An isoleucine sits on a helix of our target, with an arginine about one turn away and a nanobody's aromatic side chains gathered around it. The target is a bacterial dienelactone hydrolase domain-containing protein. Every structure and binding effect we discuss is computed, not measured.

Here is the target: MSEGRKKRQDSLKAAYGTLYTEVSQLLREADPIRLIVIGAPDDEYDPEVSTILPRLREAKSPRDVQRIVHGEFAHWFGAEIAGPATDYVGVSEDIWKAWNKFHLSA

And here is the starting nanobody: QVQLQESGGGLVQAGGSLRLSCAASGNTSSIKIYGWYRQAPGKEREFVAGITGVRTFYADSVKGRFTISRDNAKNTVYLQMNSLKPEDTAVYYCAAYDDDIRGFYWGQGTQVTVSS

Computed backbone of the complex, before any changes:
Amino acid sequence: MSEGRKKRQDSLKAAYGTLYTEVSQLLREADPIRLIVIGAPDDEYDPEVSTILPRLREAKSPRDVQRIVHGEFAHWFGAEIAGPATDYVGVSEDIWKAWNKFHLSA
Amino acid sequence: QVQLQESGGGLVQAGGSLRLSCAASGNTSSIKIYGWYRQAPGKEREFVAGITGVRTFYADSVKGRFTISRDNAKNTVYLQMNSLKPEDTAVYYCAAYDDDIRGFYWGQGTQVTVSS
């Protein structure tokens, strides 16, 4: 983990509190590109959490979250590794629910 | 349909280095993740390192000492092992994860022995 990436993650954990850990857990459980099943550490998707969280304010629907989440994976890993957007439906619905709980209760 | 052949194992003193190679052949078009695993006598096989695209990831026990890399032109995956310890002694296996079948192809393994 690079120093700049660590600093960004720490800043986002401070700004987003439990939402950071919730989205990290949701991505780990969904394991959309199978990193966890092959043995990667539990926080391996945290770089993607860090790029997804600031974009969640753009979302007006679960489909917007799906576009954001799939788009970040496709950007970082390429379209072939990221797979189709349909692989991200379930995790994106869960992230949408977590986001609404966070920002509407603030 | 995918064959994996490891090389580069051997006997090395603690603190030393080794570089393992894994040549992949056959139809690798559905293989998106390559990895190294190891199995010490009496223990379960454990994850060591993986690579997908340019992203690399490591077991905590080897972070900072081992480096996985890939040469796409040679269709070969490497494991550079530095600062070796006796607890790194194991058979090291190259693996390719095929997301279509949700399963692994495995190499035959190469022995790494680290003496004190």

We number each chain sequentially, without an antibody numbering scheme. Our isoleucine is the target's I38, and the arginine is its R34. The binder's I33, F57, Y97 and F104 lie against I38, and its D99 pairs with R34. Farther along the site, binder R55 meets the target's E44 and E48. Each trial makes one replacement in the incumbent, meaning the best design so far.

## Trial 1: D99->N

We begin in CDR3, where the binder's D99 forms a salt bridge with target R34. Engagement of the target by the D99->N variant is predicted to wane. No reliable bound arrangement emerges, so we have to reason from chemistry. Asparagine is about the size of aspartate but neutral, which suggests that the charge matters here. We keep the starting design.

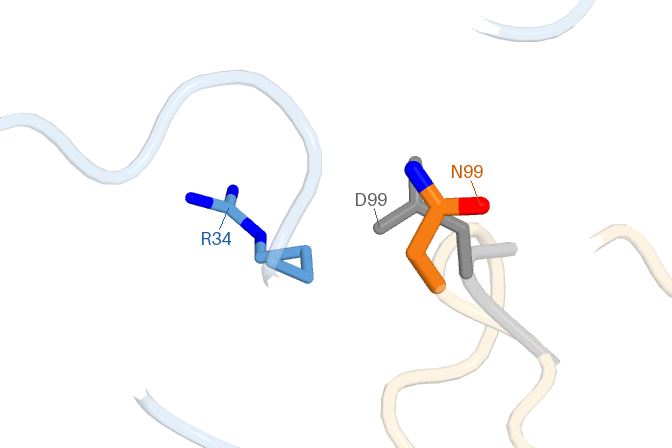
D99->N is laid onto the earlier design's pose beside target R34, with the old side chain gray, the new one orange and the target blue. Each close-up shows one of several predicted models, with close polar atoms joined by dashes; the text goes by what most predictions agree on, which may be fewer bonds.

## Trial 2: F104->H

The binder's F104, also in CDR3, rests against target I38. The expected effect of F104->H on affinity is detrimental, and the variant cannot be placed on the target with any certainty. Histidine offers a smaller, more polar ring, probably a poorer partner for the pure hydrocarbon of an isoleucine side chain. F104 stays.

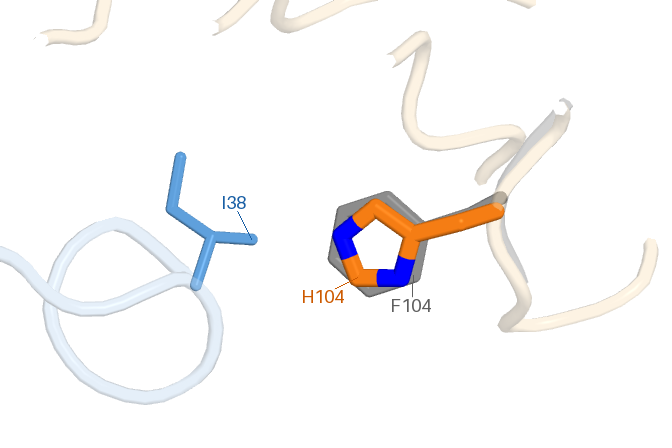
F104->H is shown with target I38.

## Trial 3: I33->F

Now to CDR1, where the binder's I33 lies against target R34 and I38. The I33->F variant's affinity is estimated to be lower than the incumbent's. We have no trustworthy picture of its contacts. Both side chains are hydrophobic, so shape is the likelier problem: a broad, rigid ring may need more room than this spot offers. The replacement is dropped.

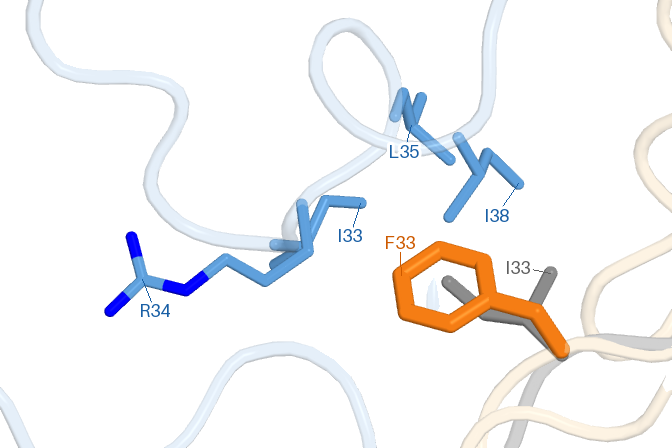
I33->F is laid onto the earlier design's pose, among the target's I33, R34, L35 and I38.

## Trial 4: R102->E

The binder's R102, in CDR3, holds a positive charge close to the likewise positive target R34, and glutamate reverses that charge. With R102->E, the binder likely ranks alongside the incumbent. You might expect a new salt bridge, but E102 makes no lasting contact with the target. An opposite charge presumably earns little unless it settles against a partner. The incumbent is unchanged.

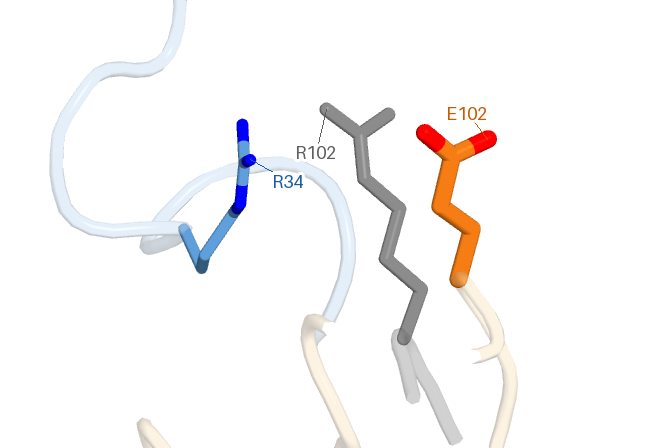
R102->E is shown with target R34.

## Trial 5: F104->W

We return to binder F104 and its contact with target I38, this time with a larger ring system. For the F104->W variant, predicted binding deteriorates sharply, and its position on the target is unresolved. Tryptophan may simply be too bulky. Taken with histidine, it suggests that this position prefers both the size and the nonpolar face of phenylalanine, which we keep.

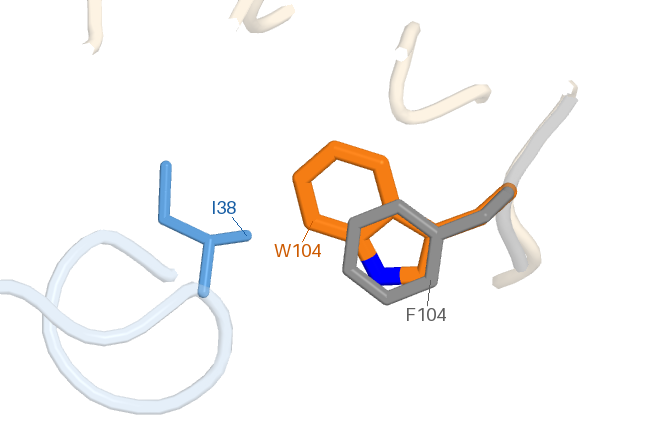
F104->W is shown with target I38.

## Trial 6: R102->W

Here binder R102, the like-charged neighbour of target R34, gives way to a large neutral aromatic. The R102->W variant is predicted to engage the target less strongly than the incumbent does. There is no dependable complex to inspect. Removing the repulsion is apparently not enough, and a bulky hydrophobic group may disturb how the loop sits. We set the variant aside.

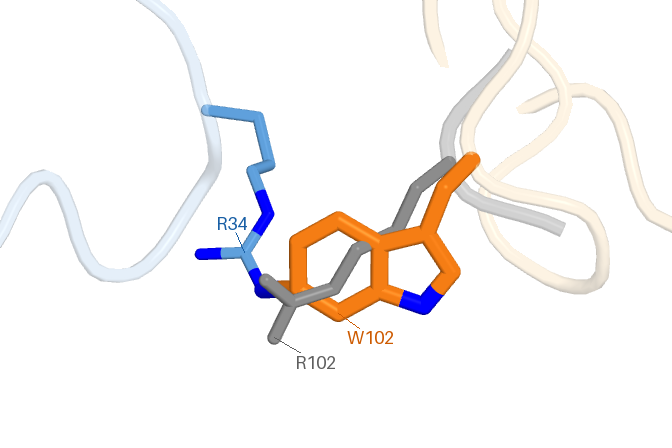
R102->W is shown with target R34.

## Trial 7: G53->Y

In CDR2, the binder's G53 only grazes target I81. Modelled engagement of the target by the G53->Y variant falls steeply, with no convincing fit between the proteins. Glycine takes up almost no room and allows backbone angles that other residues resist, and tyrosine could cause trouble on either count. The glycine remains.

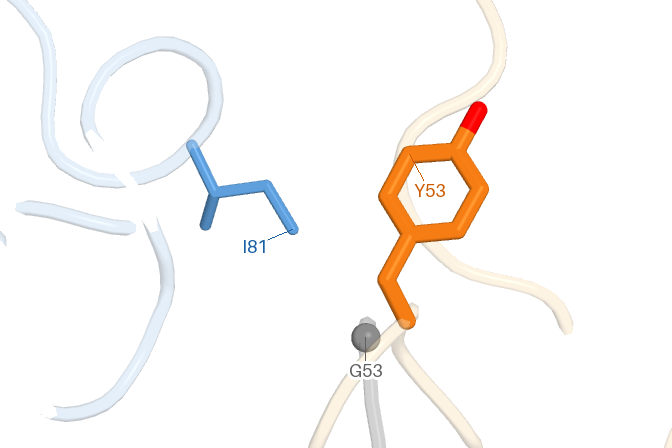
G53->Y is shown with target I81.

## Trial 8: Y97->F

The binder's Y97, in CDR3, lies across target R34, V37 and I38, and phenylalanine removes just its hydroxyl. Essentially no effect on affinity is expected from Y97->F. The new ring keeps its packing against R34, though not against V37 or I38. The hydroxyl seems dispensable, but the contacts don't explain why the reduced packing costs so little. We continue with Y97.

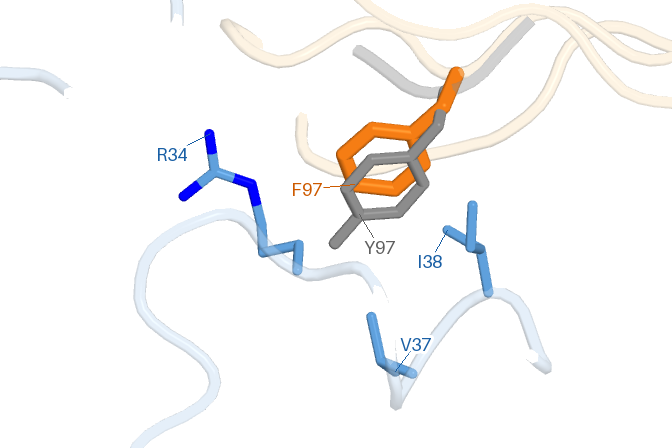
Y97->F is shown with target R34, V37 and I38.

## Trial 9: K32->H

Back in CDR1, binder K32 leans on target I81. The K32->H variant's affinity is estimated to be higher than the incumbent's. H32 keeps the I81 contact and also touches target E80, while binder R102 no longer sits close to target R34. A compact ring may settle on this surface better than a flexible lysine, and the eased repulsion may help. This variant becomes the incumbent.

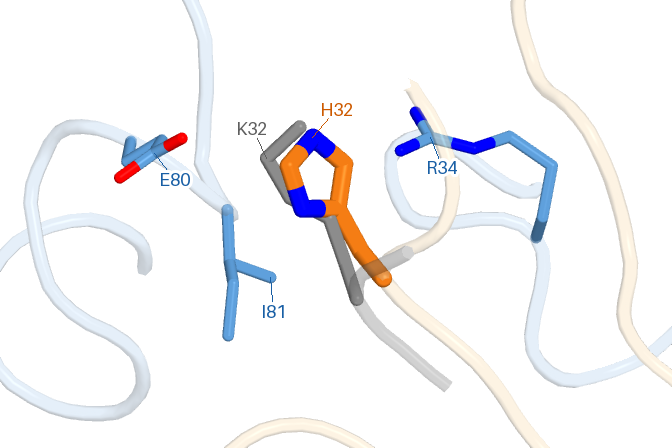
K32->H is shown with target R34, E80 and I81.

## Trial 10: D99->N

With H32 in place, binder D99 both rests against target R34 and forms a salt bridge with it. With D99->N, the binder likely ranks below the incumbent. This time we can inspect the modelled contact, and N99 hardly reaches R34. The same outcome in two backgrounds strengthens our inference that charge holds this pair together. D99 is retained.

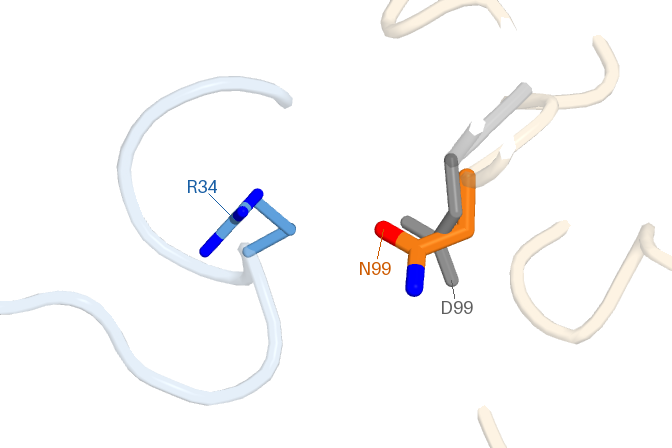
D99->N is shown with target R34.

## Trial 11: I33->Y

Binder I33 still touches target R34 and I38, and now tyrosine takes its place. For the I33->Y variant, binding is predicted to deteriorate. Y33 stays against I38 but gives up the packing with R34. As with phenylalanine, a large ring probably fits awkwardly here, and the added hydroxyl finds no hydrogen bond to the target. The incumbent stands.

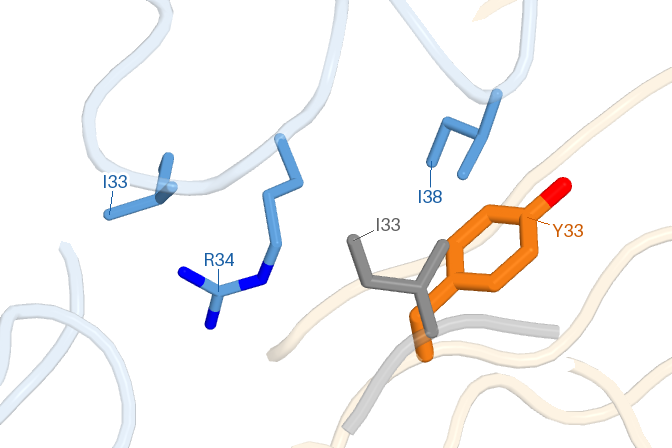
I33->Y is shown with the target's I33, R34 and I38.

## Trial 12: R102->K

In this incumbent, binder R102 has no persistent contact with the target. Lysine keeps its charge on a smaller end group. The R102->K variant is computed to engage the target more strongly than the incumbent does. Yet K102 finds no stable partner either, so the contacts don't explain the gain, and any effect may be indirect. We carry K102 forward together with H32.

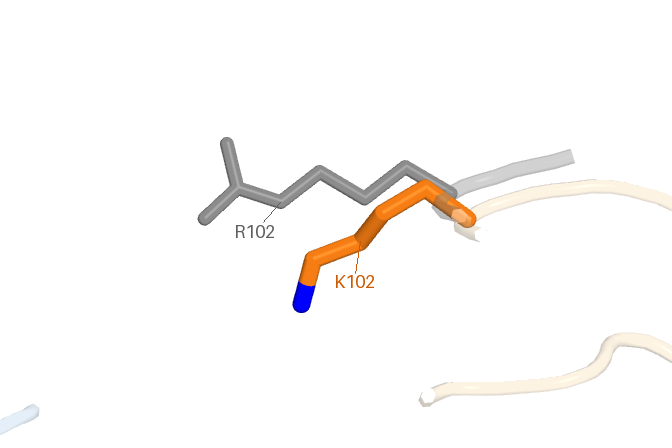
R102->K is shown with no target residue near enough to draw.

## Trial 13: H32->K

Binder H32 sits against target E80 and I81, and this replacement restores the original lysine. Engagement of the target by the H32->K variant is expected to weaken. K32 touches I81 and even hydrogen-bonds to its backbone, but the E80 contact disappears, as does the incumbent's packing between binder I33 and target L35. The fit around histidine seems to be worth more than that hydrogen bond, and H32 stays.

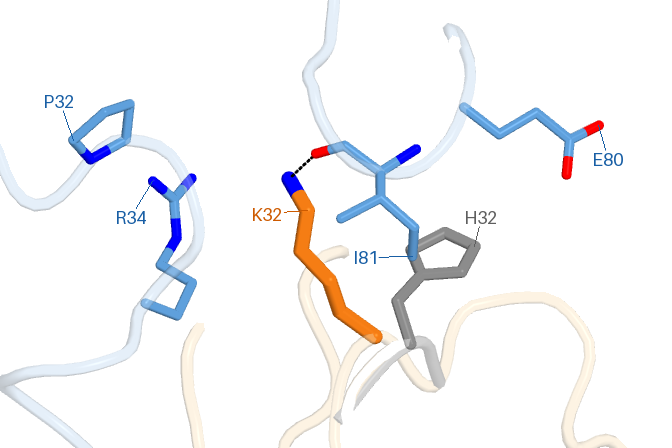
H32->K is shown with target P32, R34, E80 and I81.

## Trial 14: G35->R

The binder's G35, in CDR1, makes only glancing contact with target I38. The predicted effect of G35->R on affinity is severely detrimental, and no credible binding geometry is found. A long, charged side chain so near I38 would plausibly crowd the hydrophobic surface that receives it. We keep the glycine.

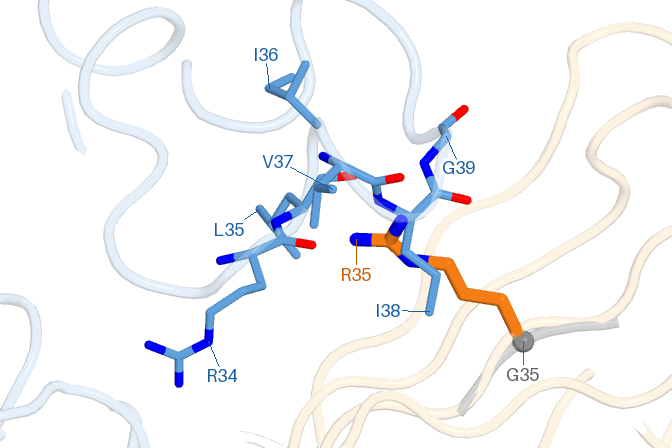
G35->R is laid onto the earlier design's pose, beside the target stretch from R34 through G39.

## Trial 15: T52->V

In the incumbent, T52 of CDR2 lightly brushes the target's I33, L35, F77 and I81. Valine exchanges its hydroxyl for a methyl group. The T52->V variant's estimated affinity exceeds the incumbent's.

V52 now nestles against target L35, and a nonpolar group of nearly the same shape probably suits these hydrophobic neighbours better. Elsewhere, binder H32 gains a hydrogen bond to target E80, binder R55 meets target P47, and binder Y97 regains its packing against target I38. Binder I33 loses its contact with target L35. V52 joins the incumbent.

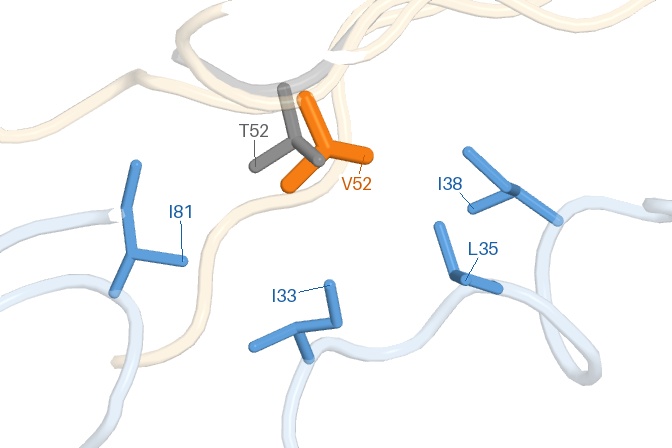
T52->V is shown with the target's I33, L35, I38 and I81.

## Trial 16: I33->G

Binder I33 lies against target R34 and I38, and glycine removes its side chain altogether. With I33->G, the binder likely ranks above the incumbent.

G33 itself just skims I38, but look at its neighbour. Binder H32 leaves target E80, settles against the target's I33, and hydrogen-bonds both to that residue's backbone and to target R34. Binder R55, meanwhile, loses its contact with target P47. Removing bulk may let CDR1 reposition the histidine, which would fit the poor showing of both larger residues at binder position 33. We keep G33.

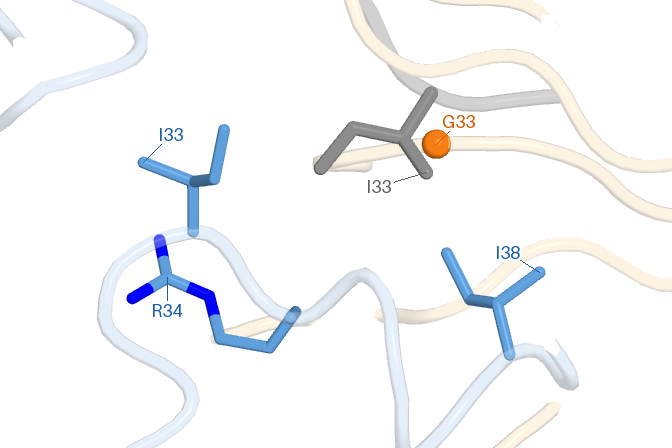
I33->G is shown with the target's I33, R34 and I38.

## What this target wants

The best design overall carries K32->H, I33->G, T52->V and R102->K. It is predicted to bind far better than the starting nanobody, and its interface is modelled with confidence.

Here is its sequence: QVQLQESGGGLVQAGGSLRLSCAASGNTSSIHGYGWYRQAPGKEREFVAGIVGVRTFYADSVKGRFTISRDNAKNTVYLQMNSLKPEDTAVYYCAAYDDDIKGFYWGQGTQVTVSS

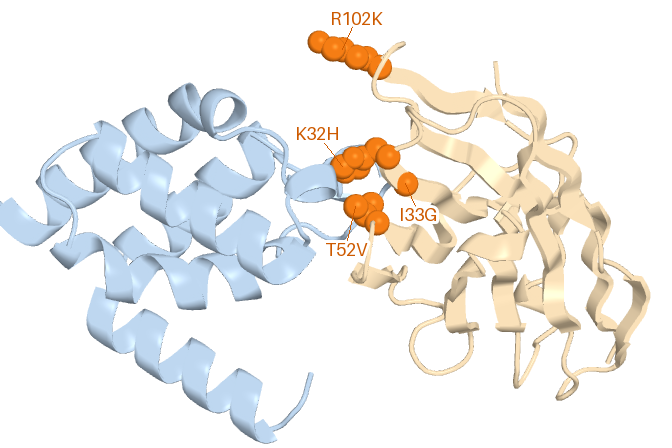
The whole final complex is shown with the target pale blue, the binder pale orange and the side chains that differ from the start as orange spheres.

So what do the predictions favor? First, they favor an aromatic cradle for target I38, built from binder F47, F57, Y97 and F104, with binder Y37 hydrogen-bonding to the I38 backbone. Position 97 accepts tyrosine or phenylalanine, whereas 104 prefers phenylalanine to both histidine and tryptophan.

Second, they favor a negative charge at binder position 99, facing target R34. Binder R55 keeps its salt bridges to target E44 and E48, although no trial tests it. Lysine does best among the residues tried at 102, for reasons the contacts leave open.

Third, they favor compact residues toward the target's I33, L35 and I81: histidine at binder position 32, glycine beside it at 33, and a nonpolar valine at 52. They warn against neutralizing D99, and against large side chains at binder positions 33, 35 and 53, where this target seems to need room.